# Mutating a minibinder against mannose-1-phosphate guanyltransferase beta

Target, mannose-1-phosphate guanyltransferase beta: MALYLSHVRQTSPERLAEGDSFVGNVLVDPSAKIGQGCRIGPSVVIGPNVIIEDGVCLSSSTVLRGARICSHAWVQSSIIGWQSIVGKWVRMESVSVLGEDVIIQDELYVNGARILPHKNITVSSPDPQIIM

Starting binder: SGEDDEEYEELIEMMEAQIETLFEMLDELRENLDKDSKEYREMVEMFAETAEVFAAFDPRFREKYDEFKRRFFS

Computed backbone of the complex, before any changes:
């Protein structure tokens, strides 16, 4: 599953993202779906079955399998866990880690949050913290 | 080429920073959660997959993945 992300630069260059939406090295699983008007990169890893909706900005981040980044979200320096959903117009940075099946509601600011699995985040987290 | 090497190293640096963040988070969780809790174990498994993905991309992360396994799968 994740094994075929390996060696992309040297063995499967078609997996490196191309086009005006992409900056620098971006590794994208072939099953991922990327919307229009996105700016993705540099240093992004996108796993299987990930959905990146329109207008998303994504950099220095790893998006694990099945996650969804909703329209116009701005995500930097974060790890997005399995099946997690980042809401529309969310700003996430420095270094947030979402566990499995986390939902970040629309229009929130998330800064350095370390969020355990299965949490529904309904308010901004402007200061680094662990959310259990 | 030089530009490709710089972009490659930039990705490696991001992966290294993320691995360090994962170790720090798991260490802090161990202080606050039972190591047998479902949430803790789910985070450990997710971080293991992240480390494996990085190791599959660049072999320098194989040692990091092995260290992760030794530390969190005892």
């Amino acid at each position: 599953m994740a094994l075929y992300l390996s060696h992309v630069r040297q063995t499967s260059p078609e997996r490196l993202a191309e086009g005006d939406s992409f900056v620098g090295n971006v590794l994208v699983d072939p099953s991922a779906k990327i919307g229009q008007g996105c700016r993705i990169g540099p240093s992004v890893v996108i796993g299987p079955n990930v959905i990146i909706e329109d207008g998303v900005c994504l950099s220095s981040s790893t998006v694990l399998r099945g996650a969804r980044i909703c329209s116009h979200a701005w995500v930097q320096s974060s790890i997005i866990g399995w099946q997690s959903i980042v809401g529309k117009w969310v700003r996430m940075e420095s270094v947030s880690v979402l566990g499995e099946d986390v939902i970040i509601q629309d229009e929130l600011y998330v800064n350095g949050a370390r969020i355990l699995p299965h949490k529904n985040i309904t308010v901004s987290s402007p200061d680094p913290q662990i959310i259990m | 080429s030089g530009e490709d090497d710089e972009e490659y190293e930039e990705l490696i640096e991001m992966m290294e920073a993320q691995i360090e963040t994962l170790f720090e988070m798991l260490d802090e969780l161990r202080e606050n959660l039972d190591k047998d809790s479902k949430e803790y174990r789910e985070m450990v498994e997710m971080f293991a997959e992240t480390a494996e993905v990085f190791a599959a991309f660049d072999p320098r992360f194989r040692e990091k993945y092995d260290e992760f396994k030794r530390r969190f799968f005892s």

Every structure and binding outcome described here is a computational prediction, not a measurement.

## Step 1: glutamate 7 to aspartate, leucine 29 to tryptophan, glutamate 52 to lysine

Rate these binder mutations: do they help, hurt or make no difference?

Prediction: They hurt badly, leaving no reliable binding pose. In the starting binder, Leu29 on the first helix rests against target Leu116, while Glu7 and Glu52 make little contact. Tryptophan may be too bulky here, but it is not tested alone.

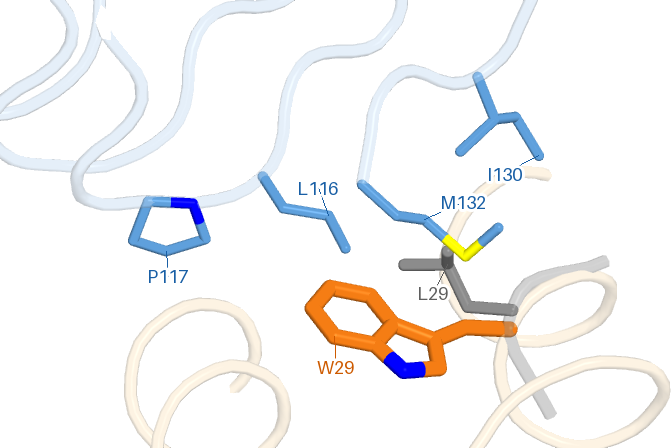
Leucine 29 to tryptophan near target Leu116, Pro117, Ile130 and Met132, with the old side chain gray, the new one orange and target residues blue. Only one of the repeated predictions is pictured each time, with dashes for its possible hydrogen bonds; the description keeps to bonds found in a majority of the models.

## Step 2: methionine 14 to asparagine, methionine 15 to leucine, glutamate 42 to tyrosine

What happens to affinity when these mutations enter the starting binder?

Prediction: Affinity falls. On the second helix, Tyr42 escapes glutamate's like-charge encounter with target Glu100 but forfeits its hydrogen bond to His118. Asn14 still meets target Ser43 and Ser60, and position 15 stays peripheral. Binder Gln18 loses its hydrogen bonds to the backbone of target Ser60 and Ser78, another possible cost.

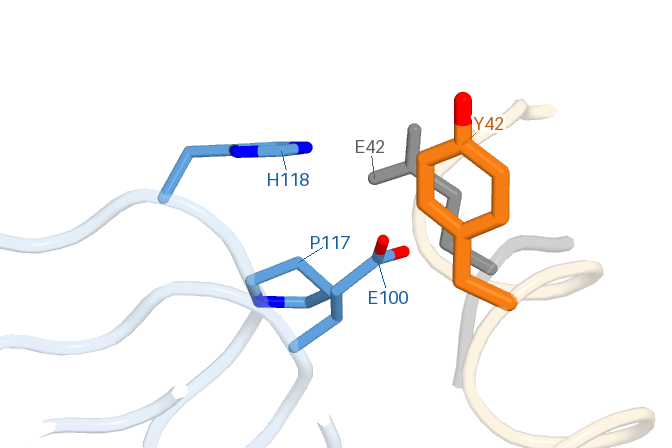
Glutamate 42 to tyrosine beside target Glu100, Pro117 and His118.

## Step 3: glutamate 42 to aspartate, phenylalanine 47 to glutamine

Consider this pair. Does it raise, lower or preserve binding?

Prediction: It lowers binding sharply, and the binder's placement becomes uncertain. Shorter Asp42 might not reach target His118, while Gln47 puts a polar group where phenylalanine covers hydrophobic target Val97.

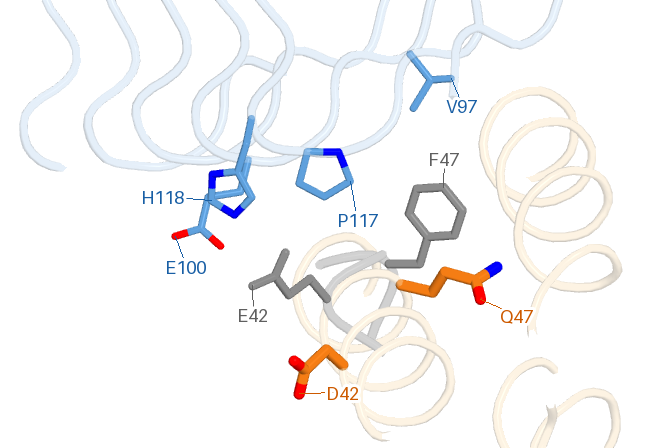
Glutamate 42 to aspartate and phenylalanine 47 to glutamine, overlaid on the earlier pose, with target Val97, Glu100 and His118.

## Step 4: glutamate 10 to asparagine, leucine 29 to isoleucine, methionine 46 to lysine

If these mutations were made, would binding suffer?

Prediction: Yes, severely, with no dependable pose. Binder Met46 nestles among target Leu64, Gly81, Trp82 and Gly99, where burying lysine's charge is probably costly. The loss of Leu29 or the peripheral Glu10 could also contribute.

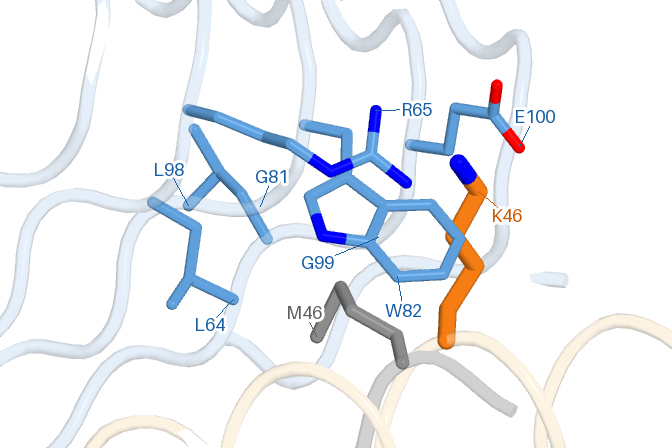
Methionine 46 to lysine, overlaid on the earlier pose, among target Leu64, Gly81, Trp82 and Gly99.

## Step 5: glutamate 52 to aspartate, phenylalanine 54 to threonine

Is this variant the better binder?

Prediction: No, it is far worse and cannot be placed reliably. Contacts explain little, since binder Glu52 has no stable partner and Phe54 only grazes target Thr62. The ring may instead support the binder's own fold.

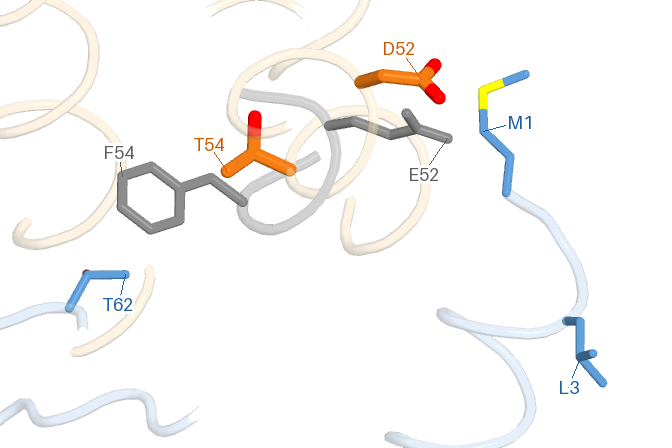
Phenylalanine 54 to threonine and glutamate 52 to aspartate, with target Met1, Leu3 and Thr62.

## Step 6: glutamate 10 to asparagine, methionine 14 to alanine

Rate this pair: helpful, harmful or neutral?

Prediction: Harmful. Asn10 remains marginal, and little Ala14 hardly reaches target Ser43 and Ser60. Binder Gln18 again loses its bond to target Ser78, suggesting that Met14, a helical turn away, helps position it.

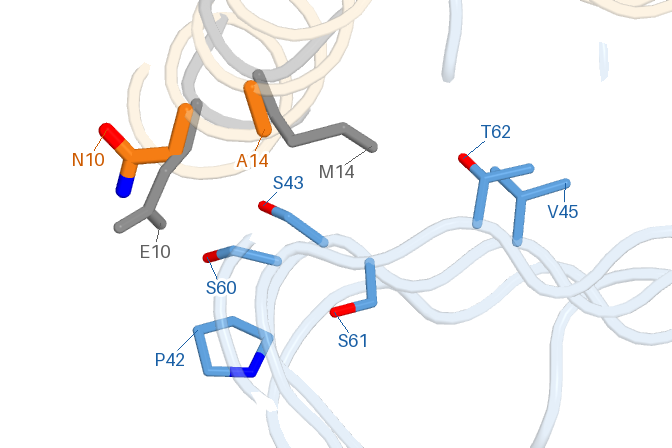
Methionine 14 to alanine and glutamate 10 to asparagine near target Pro42, Ser43 and Ser60.

## Step 7: aspartate 4 to serine, methionine 46 to leucine, phenylalanine 57 to leucine

How does affinity respond to these mutations?

Prediction: It falls. Binder Ser4 makes a hydrogen bond to target Arg9 in place of aspartate's salt bridge. Leu46 keeps methionine's partners, and Leu57 retains target Leu27 while adding Tyr4. The lost charge pair or a subtly poorer fit could be responsible.

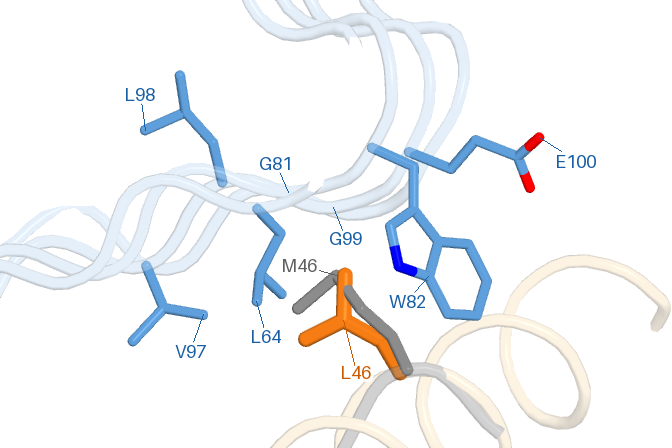
Methionine 46 to leucine among target Leu64, Gly81, Trp82 and Gly99.

## Step 8: asparagine 32 to methionine, methionine 46 to threonine

Consider these mutations. Is binding raised, lowered or preserved?

Prediction: Greatly lowered, with no trustworthy pose. Short, branched threonine probably underfills the site beside target Trp82 and suits a helix poorly. Replacing binder Asn32, which touches target Met132, may also matter.

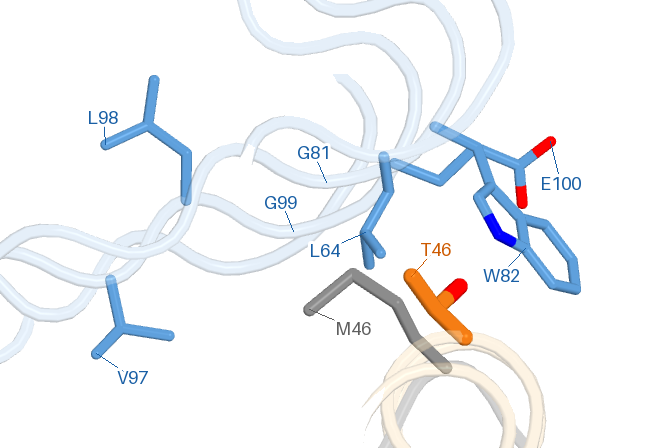
Methionine 46 to threonine among target Leu64, Gly81, Trp82 and Gly99.

## Step 9: aspartate 5 to proline, threonine 50 to valine

Would binding suffer with this pair?

Prediction: No, it improves, and this variant becomes the current lead. Valine swaps threonine's hydroxyl for a methyl, turning a glancing touch on target Leu64 into hydrophobic packing. Pro5 has no steady target contact but may stabilize the first helix's start, where binder Glu7 gains a backbone hydrogen bond to target Asn25 and Leu11 also reaches Asn25. Either mutation could supply the gain.

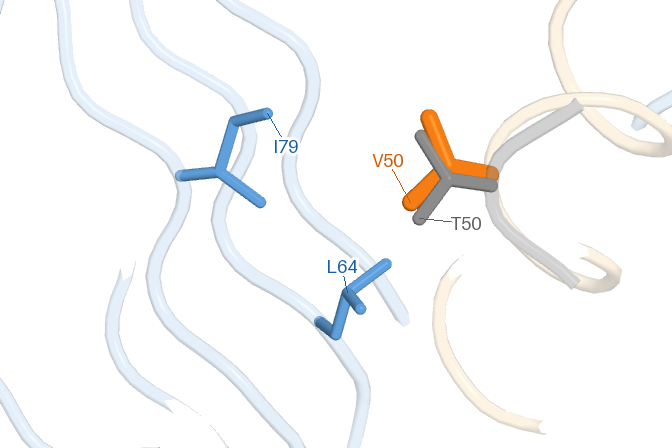
Threonine 50 to valine beside target Leu64 and Ile79.

## Step 10: glutamate 39 to serine, glutamate 42 to isoleucine, glutamate 49 to leucine

Does this variant bind better than the current lead?

Prediction: No, far worse, and its pose is unresolved. Binder Glu39 pairs with target Lys119, Glu42 hydrogen-bonds to His118, and Glu49 pairs with Arg65 while hydrogen-bonding to Trp82. Removing these carboxylates together probably strips the second helix of its polar anchors.

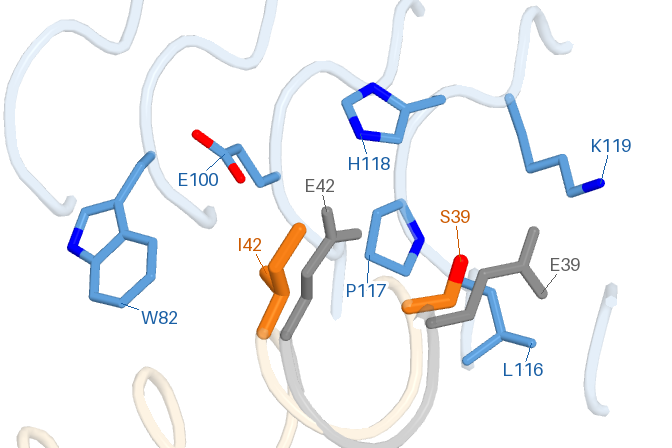
Glutamate 42 to isoleucine and glutamate 39 to serine near target Glu100, His118 and Lys119.

## Step 11: glutamate 28 to arginine, phenylalanine 47 to leucine, valine 53 to tyrosine

Rate this trio: does it help, hurt or change little?

Prediction: It changes little, so the current lead stays. Binder Arg28 leans on target Ile130 as glutamate does. Leu47 loosens the contact with target Val97, while larger Tyr53 settles against Leu27 and Val45, so loss and gain may cancel.

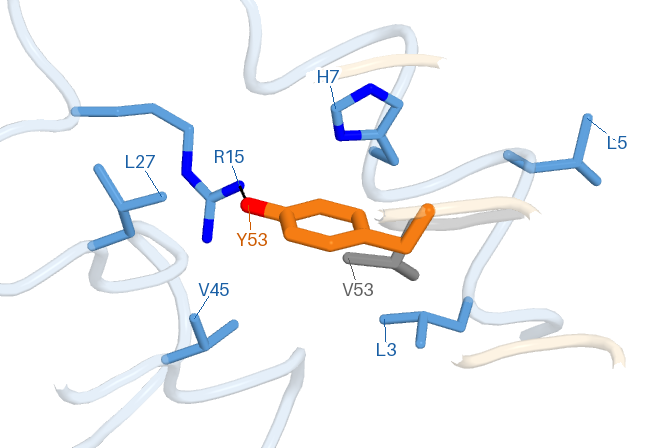
Valine 53 to tyrosine near target Leu3, Leu27 and Val45.

## Step 12: glutamate 7 to asparagine, leucine 33 to methionine

What happens to affinity with this pair?

Prediction: It holds steady, and neither mutation is kept. Binder Asn7 preserves the backbone hydrogen bond to target Asn25, which evidently needs no glutamate. Met33, in the loop after the first helix, retains target Met132 and adds Leu116 without clear benefit.

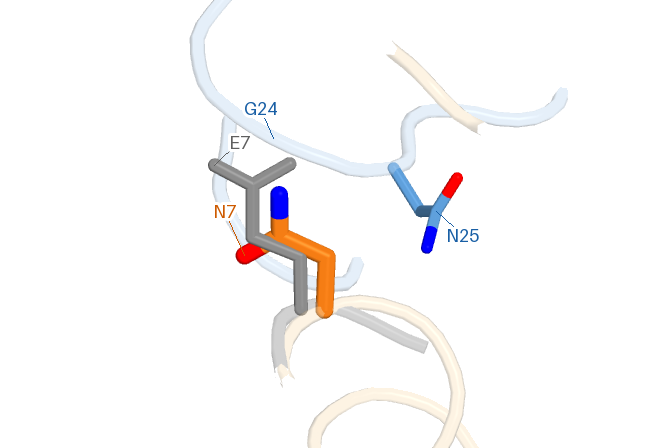
Glutamate 7 to asparagine beside target Gly24 and Asn25.

## Step 13: glutamate 3 to serine, methionine 25 to serine

Consider these serines. Do they raise, lower or preserve binding?

Prediction: They preserve it, leaving the current lead in place. Binder Ser3 gives up a salt bridge to target Arg9. Ser25 trades methionine's packing against target Val97 and Arg114 for a hydrogen bond to Arg114. New contacts from binder Leu29 and Leu33 may compensate.

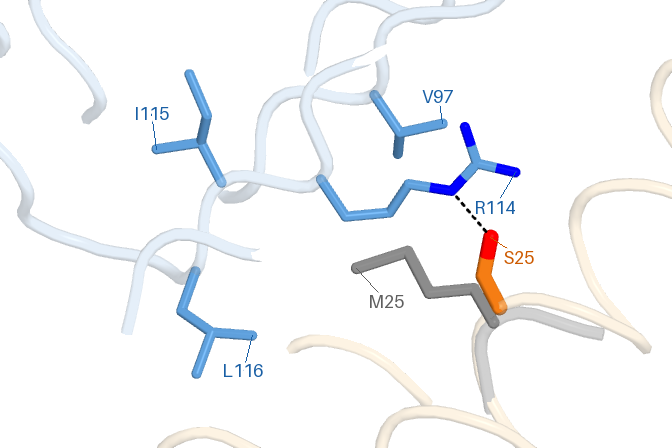
Methionine 25 to serine near target Val97 and Arg114.

## Step 14: glycine 2 to asparagine, glutamine 18 to lysine

If both were introduced, would binding suffer?

Prediction: Yes, greatly, and the binder shifts. Gln18 hydrogen-bonds to target Thr62 and the backbone of Ser60 and Ser78, and lies against Ile79. Lysine keeps only the Ser60 bond, plausibly because it cannot both donate and accept as an amide does. Binder Asn2 merely brushes target Arg9.

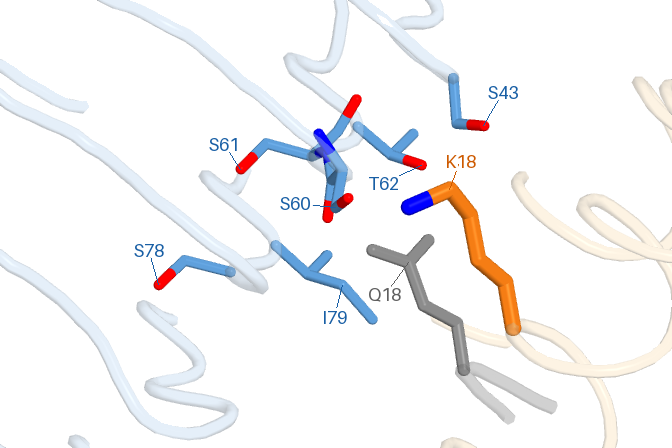
Glutamine 18 to lysine among target Ser60, Thr62, Ser78 and Ile79.

## Step 15: threonine 21 to valine, glutamate 45 to alanine, valine 53 to isoleucine

Is this variant the stronger binder?

Prediction: Yes, and it becomes the current lead. Binder Val21 offers target Val95 a fully nonpolar partner, helix-friendly Ala45 still touches Trp82, and Ile53 reaches Leu3 where valine only skims Val45. Better hydrophobic matching is a plausible reason, though no single mutation can be credited.

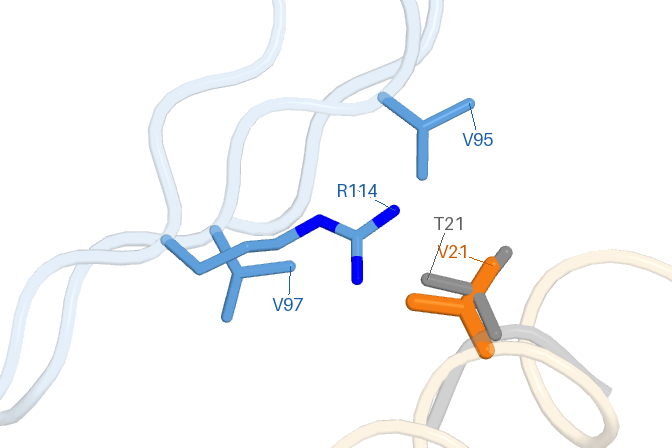
Threonine 21 to valine near target Val95, Val97 and Arg114.

## Step 16: methionine 14 to threonine, glutamate 39 to aspartate

Rate this pair: a help, a hindrance or neither?

Prediction: A hindrance. Shorter Asp39 touches target Pro117 but loses the salt bridge to Lys119. Thr14 still meets target Ser43 and Ser60, yet binder Gln18 loses its Ser78 bond, as in the other modelled replacements of Met14.

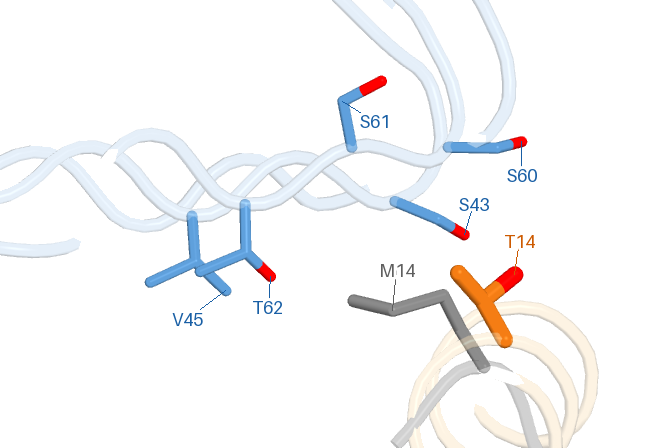
Methionine 14 to threonine near target Ser43, Ser60 and Thr62.

## Step 17: alanine 17 to lysine, glutamine 18 to lysine, leucine 29 to isoleucine

What do these mutations do to affinity?

Prediction: It falls steeply, and the pose moves. Binder Lys18 bonds to target Ser60 instead of Thr62 and Ser78, and the first helix loses its hold on Asn25. Lys17 scarcely meets target Val95, and Ile29 keeps Leu116. The resemblance to step 14 implicates position 18.

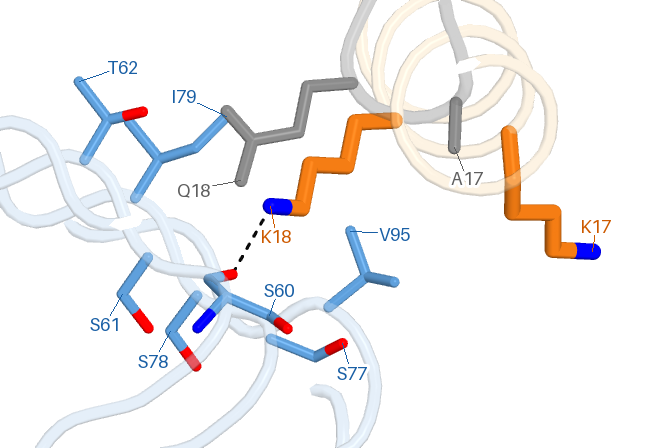
Glutamine 18 to lysine and alanine 17 to lysine near target Ser60, Thr62, Ser78 and Val95.

## Step 18: glutamate 7 to arginine, isoleucine 53 to leucine, phenylalanine 54 to leucine

Consider this trio. Does binding rise, drop or hold?

Prediction: It drops sharply. Binder Arg7 keeps the backbone bond to target Asn25 and adds contact with Gly24. Leu53 loses target Leu3, and Leu54 loses phenylalanine's light touch on Val45 and Thr62. These modest changes hardly explain the drop, again hinting at a structural role for Phe54.

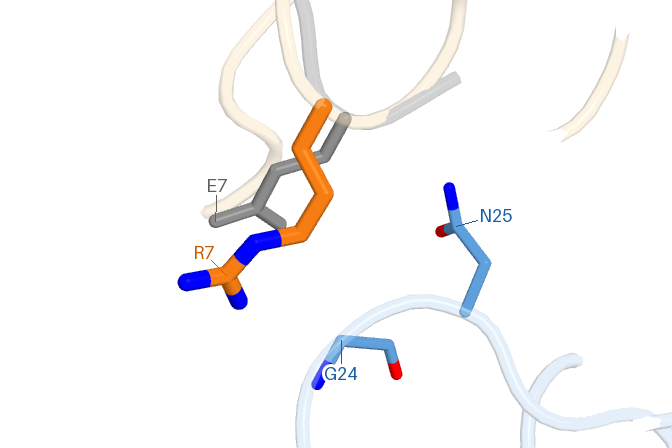
Glutamate 7 to arginine beside target Gly24 and Asn25, with the old binder overlaid on the new pose.

## Step 19: glutamine 18 to phenylalanine, glutamate 39 to threonine, alanine 45 to serine

Would binding suffer if these were made?

Prediction: Yes, heavily. Binder Phe18 spreads across target Ser61, Thr62, Ser77, Ser78, Ile79 and Val95, but cannot make glutamine's hydrogen bonds. Thr39 touches target Leu116 and loses the Lys119 salt bridge, while Ser45 stays against Trp82. Extra packing apparently cannot repay the lost polar pairing.

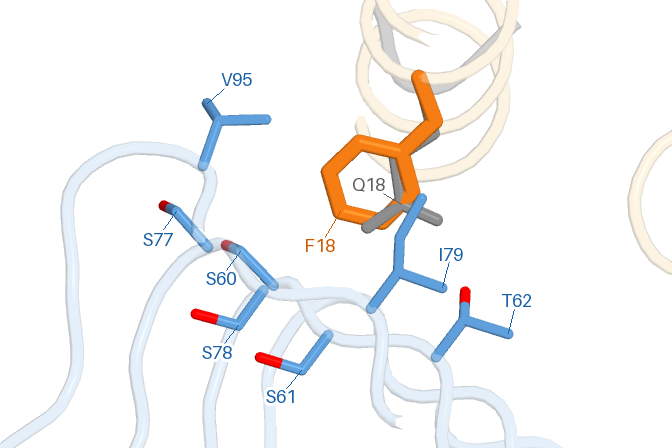
Glutamine 18 to phenylalanine among target Thr62, Ser78, Ile79 and Val95.

## What this target wants from a binder

The best design combines steps 9 and 15, carrying Pro5, Val21, Ala45, Val50 and Ile53. Its interface is modelled with confidence, and it is predicted to bind far better than the starting binder.

Final binder: SGEDPEEYEELIEMMEAQIEVLFEMLDELRENLDKDSKEYREMVAMFAEVAEIFAAFDPRFREKYDEFKRRFFS

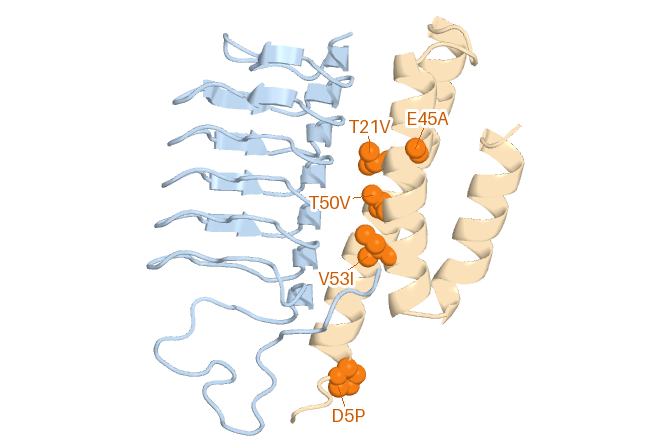
The final complex, with the target pale blue, the binder pale orange and side chains that differ from the start as orange spheres.

On the binder's first helix, the predictions favor Gln18, whose amide engages target Thr62 and Ser78, with Met14 beside it. On the second, they favor Met46 against target Leu64 and Trp82, and full-length glutamates at 39, 42 and 49 to reach target Lys119, His118 and Arg65. They also favor compact nonpolar side chains at binder positions 21, 50 and 53, facing target Val95, Leu64 and Leu3, along with a hydrophobic residue at 47 and phenylalanine at 54. Positions 25, 28 and 33 appear more forgiving.

The predictions argue against lysine or phenylalanine at 18, charged or short polar residues at 46, smaller residues at 14 or 54, and giving up polar anchors for extra contact. Because every step combines mutations, these preferences remain inferences, firmest where different variants agree.